Interviewer: This site on the bacterial GlcG protein is a largely helical patch of aromatic and aliphatic side chains, bordered by polar and charged ones. A binder has to cover the oily surface while accommodating that border.

The target sequence is: MIEMTLEMAEQAVKAAQAKAVELGTPMSVSVVDEAGRLVLCARGDGASFSTTDTSKAKAVAAAAFRRPTKEMNELRESAPQFWGNVAHVFMGQALPSIGAVPIRKDGRVIGAIGCGGGTGQQDHECAEAGVAALEG

The starting minibinder, of 75 residues, is: SNILRLREDGVDIVLDEDTGRLEVIDDSPDSDRETVLTIIFTEDGTVTKRQNAKDPKKYFILIFKFIRRNFFGDR

Predicted structure:
């Protein structure tokens, strides 16, 4: 079975950071494995110190839920008070907030990539760029 | 009133969607049934949390599974 490796995380982080530079938005980018264990975090030049923690927490949520964290908006209609405040359940260790995407191999989630520092949409686009780099 | 639930490994996780009340109840062997985490998510955005567990992180795996099963259709 293919597992998350440091080399894969480096490729994903490099592509996500290149996208952040293109957008003009300093970001931190984190990659975790399928169990939410940190593999790599890179704080881009100028990204605030808090973005390292938020990028990791978003990646943990994407890995644990096996879905892009932007999908939490789609679920708010069924339990809006829960999904609007769900970070309290995980005490900051998982953050189901837009900006993270699972990394899949052969249909299986092997980890996730999370970005923090821009708007939610910018963070998501950078995470997608990281995933796309591993699909090529 | 909609109640979402997972019971596994002697732990109950219950969300009442109408009230926004989430409870994690540890009913494992050699314990009295004990609510170890209560979170109430109110409509005005106020969050009330009561925690009786020394290490609530040990329940996170089951809470992730509760969410996947009830909101994403996973097992």
């Amino acid at each position: 079975m293919i597992e998350m490796t440091l080399e894969m995380a480096e490729q994903a982080v490099k592509a996500a950071q290149a996208k952040a530079v293109e957008l003009g938005t300093p970001m931190s980018v984190s990659v975790v494995d399928e169990a939410g264990r940190l593999v790599l975090c890179a704080r881009g030049d100028g990204a605030s110190f808090s973005t390292t923690d938020t990028s990791k927490a978003k990646a943990v949520a994407a890995a644990a839920f096996r879905r892009p964290t932007k999908e939490m908006n789609e679920l708010r209609e069924s339990a809006p008070q829960f999904w609007g405040n769900v970070a309290h359940v995980f005490m900051g260790q998982a953050l189901p907030s837009i900006g993270a995407v699972p990394i899949r191999k052969d249909g299986r989630v092997i980890g996730a990539i999370g970005c923090g520092g821009g708007t939610g949409q910018q963070d998501h686009e950078c995470a997608e760029a990281g995933v796309a780099a591993l699909e090529g | 009133s909609n109640i979402l639930r997972l019971r596994e490994d002697g732990v109950d996780i219950v969300l009442d969607e109408d009230t926004g009340r989430l409870e994690v109840i540890d009913d494992s062997p050699d314990s009295d049934r004990e609510t170890v985490l209560t979170i109430i998510f109110t409509e005005d955005g106020t969050v009330t949390k009561r925690q009786n567990a020394k290490d609530p992180k040990k329940y996170f795996i089951l809470i992730f599974k509760f969410i996947r099963r009830n909101f994403f259709g996973d097992r």

How do they meet?

Designer: Through the binder's helix and several of its strands. All structures and binding outcomes here are computed, not measured. Each trial alters the best design so far, called the reference, and is compared with it.

Interviewer: Take F to L at position 72. This helix residue lies against the target's F65, R67, M72 and L75.

Designer: Predicted binding is about the same, so the reference stays. Leucine keeps the backbone hydrogen bond to target R67 and trades target L75 for W83. The binder's tail gains contacts with target R67 and E71, while its L15 leaves target F82. The gains and losses may cancel.

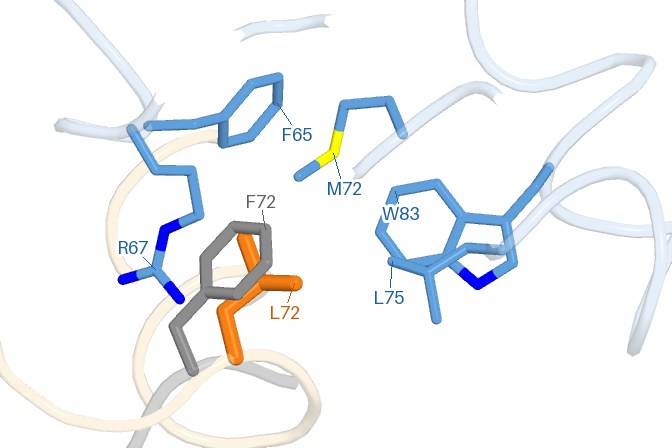
F to L at position 72, with the old side chain gray, the new one orange, and target F65, R67, M72, L75 and W83 blue. Only one of the repeated predictions is pictured each time, with dashes for its possible hydrogen bonds; a bond that most other predictions lack is treated as absent in the text.

Interviewer: And E to A at position 43, a loop residue that grazes target Q81?

Designer: The two are level by the score, and glutamate stays. Alanine also just brushes Q81, suggesting that the carboxylate adds little.

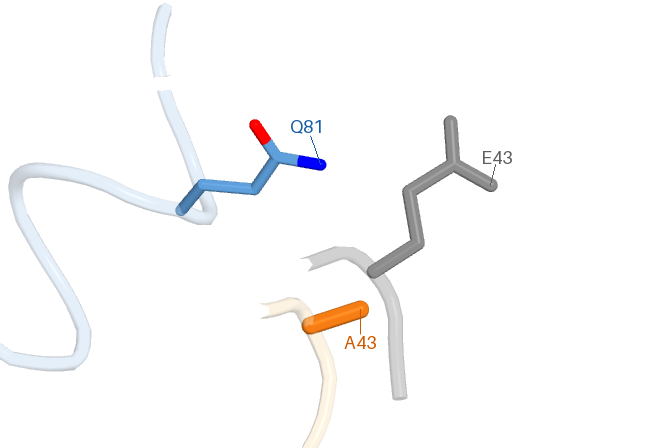
E to A at position 43, with target Q81.

Interviewer: What about I to L at position 67 with R to D at position 75? The helix isoleucine sits among target F65, F82, W83 and F90, while the terminal arginine has no steady partner.

Designer: The pair is predicted to strengthen binding, and both changes enter the reference. Leucine meets the same aromatics, and aspartate lightly touches target R66. Leucine may fit the rings better, or an acid may suit the arginine-bearing border, but this trial cannot separate the two.

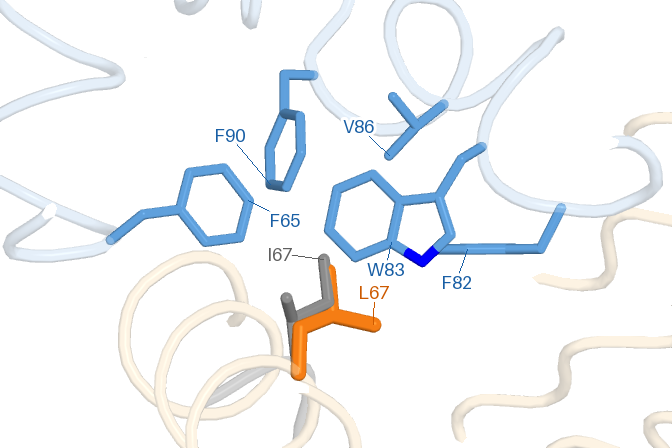
I to L at position 67, with target F65, F82, W83, V86 and F90.

Interviewer: Next is F to I at position 71, where the helix rests a ring on target W83.

Designer: Predicted binding is much weaker, and phenylalanine stays. No reliable bound arrangement emerges. A shorter, branched side chain probably cannot replace a flat ring against tryptophan.

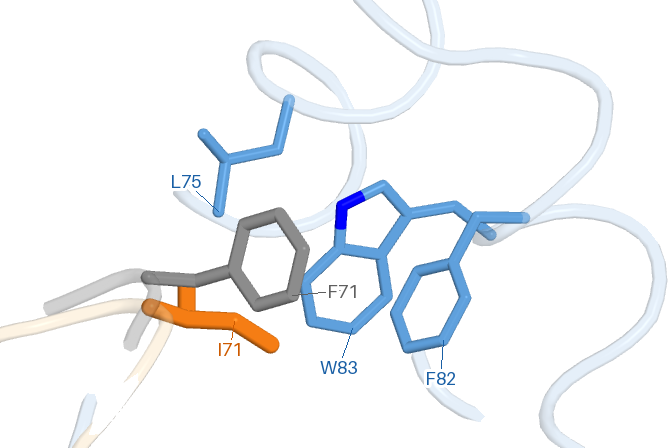
F to I at position 71, with target L75, F82 and W83.

Interviewer: How about L to F at position 15, a strand residue touching target F82?

Designer: This variant is expected to be a weaker binder and is dropped. Its placement is uncertain, so crowding by the larger ring is only a possibility.

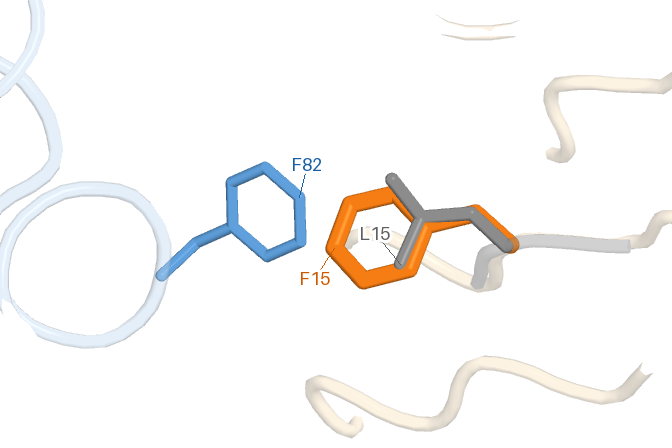
L to F at position 15, with target F82.

Interviewer: And D to E at position 75, where aspartate just reaches target R66?

Designer: It is inferior by the score, so aspartate remains. The complex is not modelled with confidence. Glutamate keeps the charge and adds a methylene, and so faint an original contact does not explain the loss.

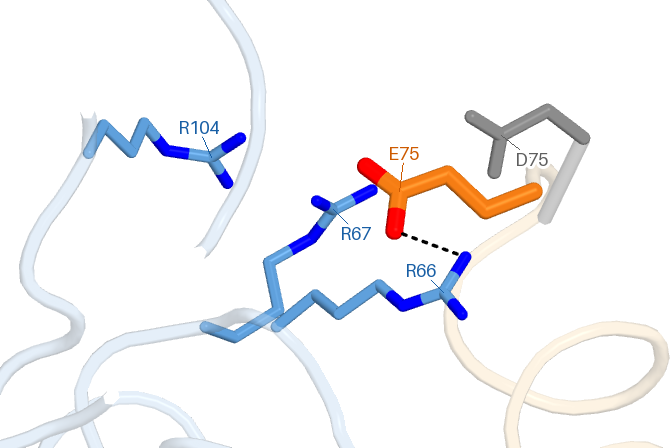
D to E at position 75, with target R66, R67 and R104.

Interviewer: Consider R to S at position 50 with K to N at position 57. The strand arginine has no lasting target contact, and the helix lysine lies against target Q93.

Designer: Together they are predicted to weaken binding greatly, and neither is kept. The binder has no dependable position on the target. Losing the lysine's reach or the positive charges might matter, but neither change can be blamed alone.

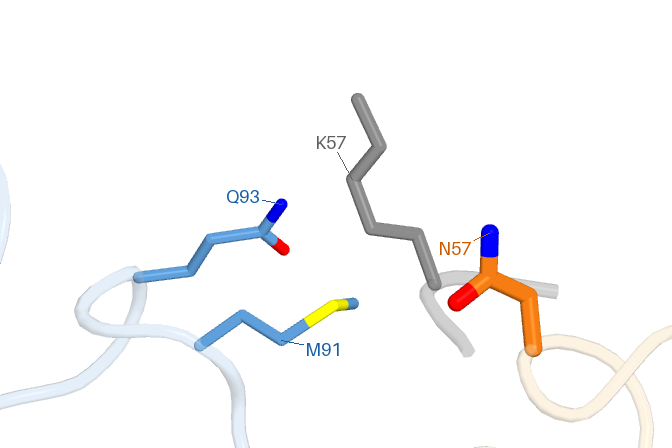
K to N at position 57, with target M91 and Q93.

Interviewer: What of F to Q at position 64? This helix ring nestles against the target's A64, F65, F90 and A94.

Designer: Predicted binding is far weaker, and the reference stands. No convincing complex forms in the prediction. A polar amide is presumably a poor filler for this nonpolar hollow.

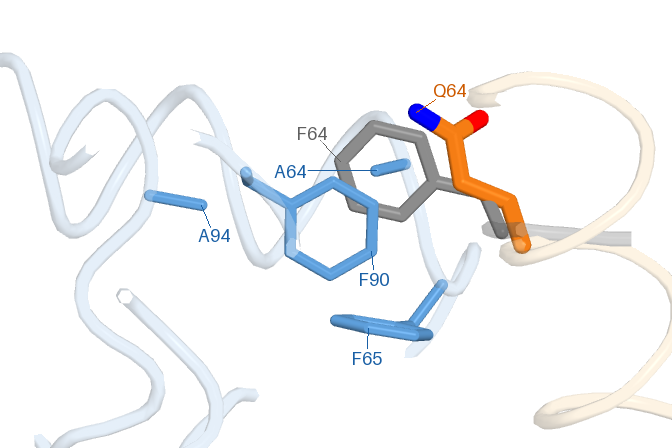
F to Q at position 64, with target A64, F65, F90 and A94.

Interviewer: Now F to Y at position 71, the ring on target W83.

Designer: This is expected to be a stronger binder and becomes the reference. Tyrosine keeps W83 and adds target L75. Binder D74 gains a salt bridge to target R67, though binder L67 and F72 lose target F90 and F65, respectively. Given the isoleucine result, the position seems to favor a ring, with the hydroxyl perhaps extending its reach.

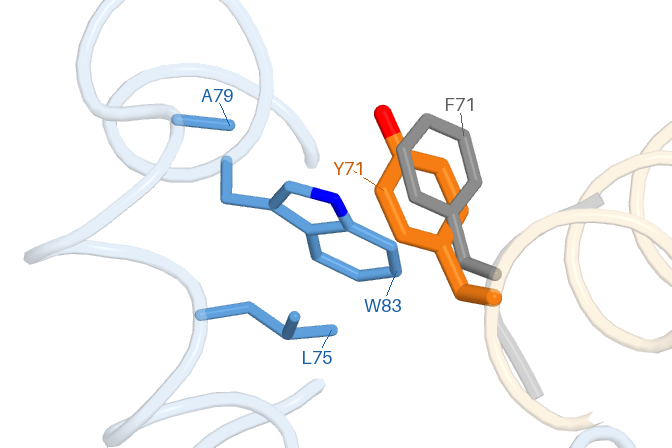
F to Y at position 71, with target L75, A79 and W83.

Interviewer: And D to L at position 18, a loop residue in marginal contact with target Q81?

Designer: Predicted binding is essentially unchanged, and aspartate stays. Leucine's contact is just as marginal, so it probably buries little surface.

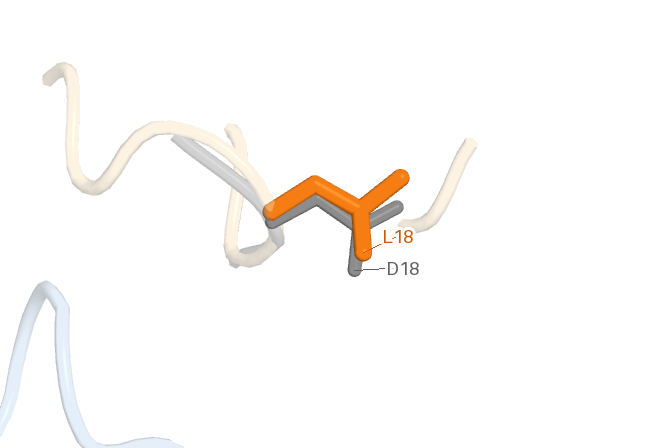
D to L at position 18, with no target residue near enough to draw.

Interviewer: What about T to H at position 42, on a strand and skimming target Q81?

Designer: It is superior by the score and is carried forward. Histidine also only skims Q81, but binder E43 gains a backbone hydrogen bond to that residue, and binder K49 bonds to the backbone of target H88. Binder L67 regains target F90, while binder L22 loses target F82. The benefit may come indirectly, from how the sheet settles.

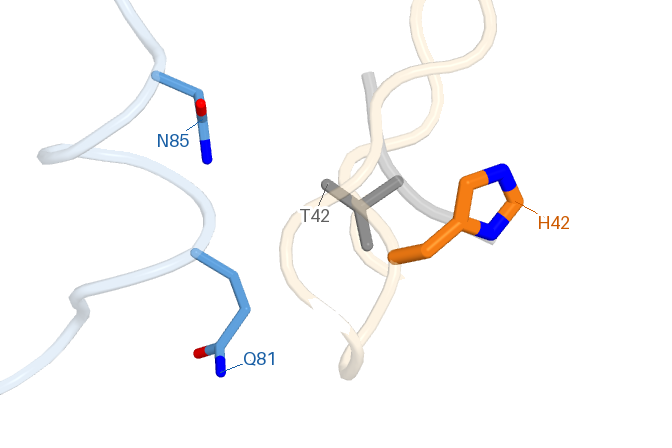
T to H at position 42, with target Q81 and N85.

Interviewer: Then I to P at position 61, a helix residue with no steady target contact.

Designer: Predicted binding is stronger, and proline joins the reference. It has no steady partner either, so the contacts do not explain this. Proline usually disrupts helices, which makes the result a poor basis for a rule.

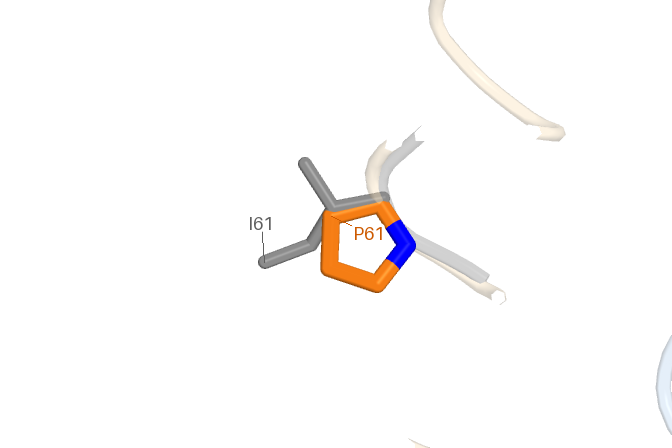
I to P at position 61, with no target residue near enough to draw.

Interviewer: How does I to T at position 39 fare? That strand residue leans on target V89.

Designer: It is predicted to weaken binding and is set aside. Threonine hardly reaches V89, and binder E43 loses its bond to target Q81, although binder L22 recovers target F82. The smaller, more polar side chain likely covers the valine less well.

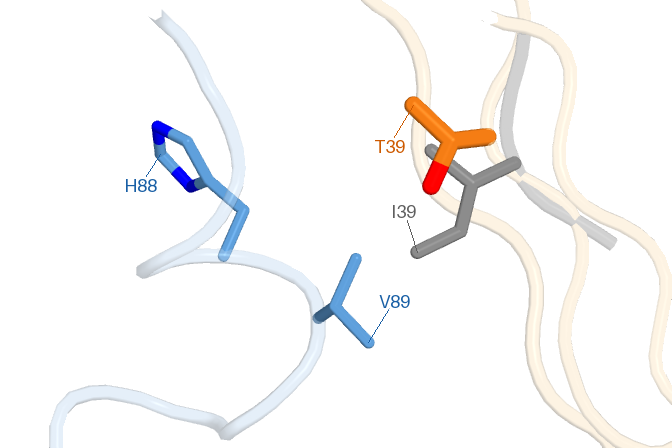
I to T at position 39, with target H88 and V89.

Interviewer: Take F to Y at position 41 with R to W at position 68. The strand phenylalanine touches target Q81, F82 and N85. The helix arginine lies along target F65 and R66, close to the latter's like charge, and hydrogen-bonds to the backbone of target A64.

Designer: The variant is expected to be a much weaker binder, and both changes are dropped. It cannot be placed reliably. Tryptophan removes the charge repulsion but may forfeit the hydrogen bond, and tyrosine's hydroxyl may fit poorly. Either or both could be responsible.

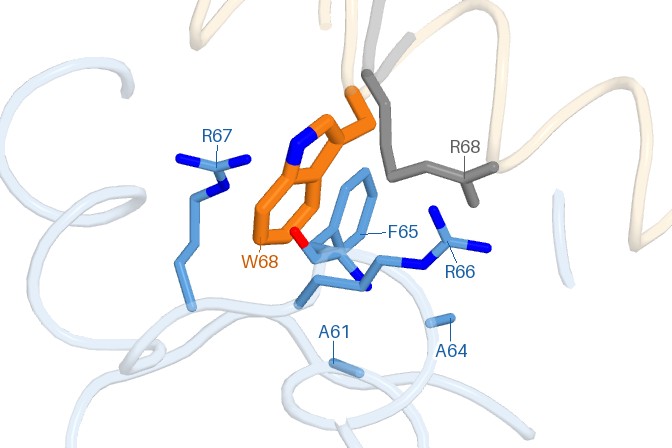
R to W at position 68, overlaid on the earlier design's pose, with target A61, A64, F65, R66 and R67.

Interviewer: And I to F at position 63, where the helix meets target V89 and F90?

Designer: Predicted binding is weaker, so isoleucine stays. The ring keeps both partners and adds target V86, and binder Y71 gains target F82, but binder D75 loses a backbone hydrogen bond to target R66. The extra bulk may shift the helix, so more contact need not mean a better fit.

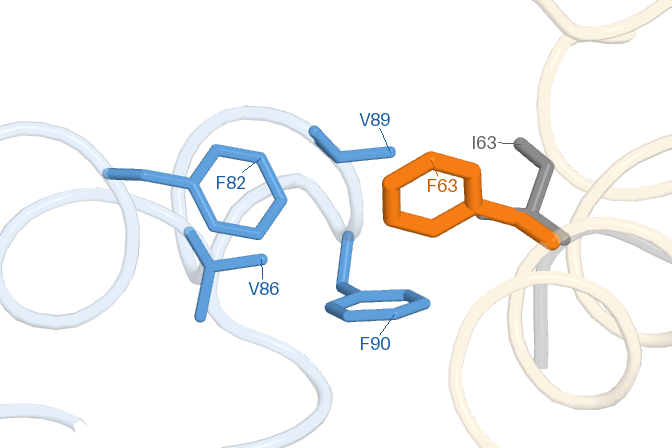
I to F at position 63, with target F82, V86, V89 and F90.

Interviewer: What does F to Q at position 64 do in the current reference? The ring still touches target A64, F65, F90 and A94.

Designer: It is again far inferior by the score and is discarded, with no trustworthy placement. The intervening changes apparently do not relieve the need for nonpolar packing here.

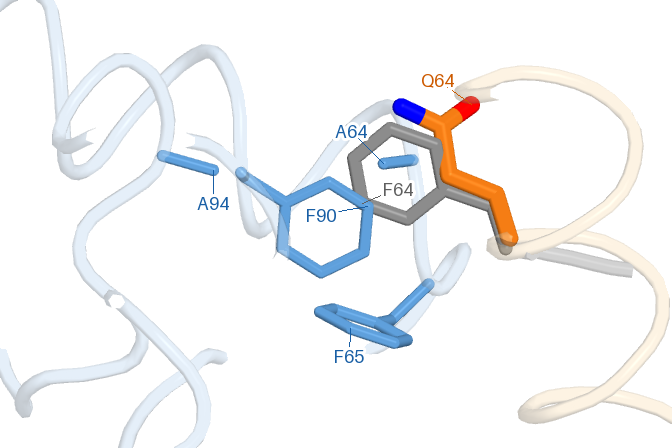
F to Q at position 64, with target A64, F65, F90 and A94.

Interviewer: Next, L to H at position 67, amid target F65, F82, W83 and F90.

Designer: That is predicted to weaken binding sharply, and leucine remains. Histidine trades target W83 and F90 for N85 and V86. Binder F41 and Y71 find new contacts, but binder L15 and F41 lose target F82, and binder L22 loses target V89. A polar ring probably unsettles a cluster that accepts leucine or isoleucine.

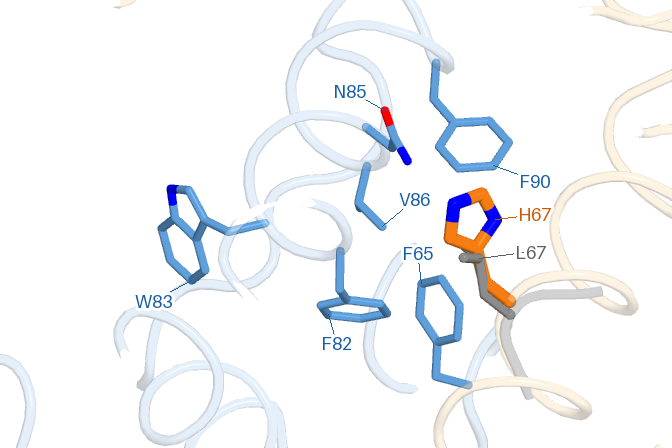
L to H at position 67, with target F65, F82, W83, N85, V86 and F90.

Interviewer: And F to W at position 41, against target Q81, F82 and N85?

Designer: Predicted binding is weaker, and phenylalanine is retained. Tryptophan keeps those partners, reaches target V89 and makes a backbone hydrogen bond to target Q81, while binder E43 loses its own. Binder Q51 and F60 gain target M91 and Q93, respectively. The larger ring may displace the neighboring loop, though the contacts give no clear cause.

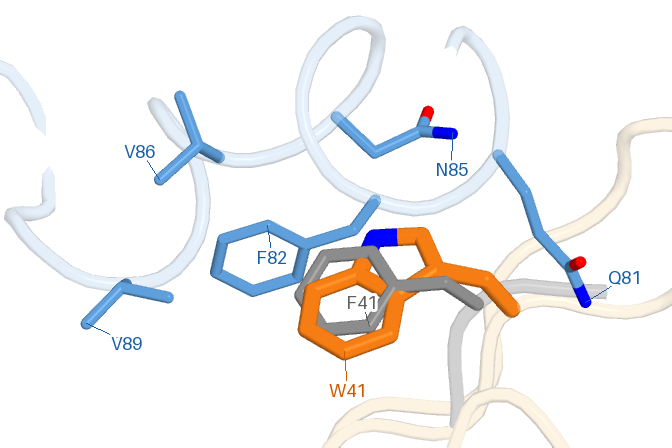
F to W at position 41, with target Q81, F82, N85, V86 and V89.

Interviewer: Which design ranks highest overall?

Designer: The one carrying H42, P61, L67, Y71 and D75. It is expected to be a much stronger binder than the start, and its interface is modelled with confidence.

Its sequence is: SNILRLREDGVDIVLDEDTGRLEVIDDSPDSDRETVLTIIFHEDGTVTKRQNAKDPKKYFPLIFKFLRRNYFGDD

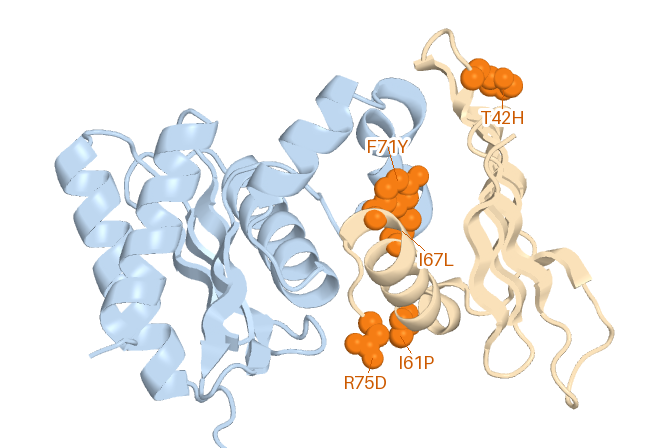
The whole final complex, with the target pale blue, the binder pale orange, and side chains that differ from the start as orange spheres.

Interviewer: What does this target want from a binder?

Designer: The predictions favor a closely fitted, nonpolar helix face. Binder F60, I63 and F64 gather around target F90, and binder L67 sits among the target's aromatics. Binder position 71 does best with a ring, preferably tyrosine, against target L75 and W83, while position 72 accepts phenylalanine or leucine. From the sheet, binder L15 and F41 cover target F82, and binder L22 and I39 cover target V89.

At the border, the favored design pairs its D74 and D75 with target R67 and R66, and its E43, K49 and R68 make hydrogen bonds involving backbone atoms. The predictions argue against polar replacements at binder positions 39, 64 and 67, against isoleucine at 71 or glutamate at 75, and against extra bulk at 15, 41 and 63, even where it adds contacts.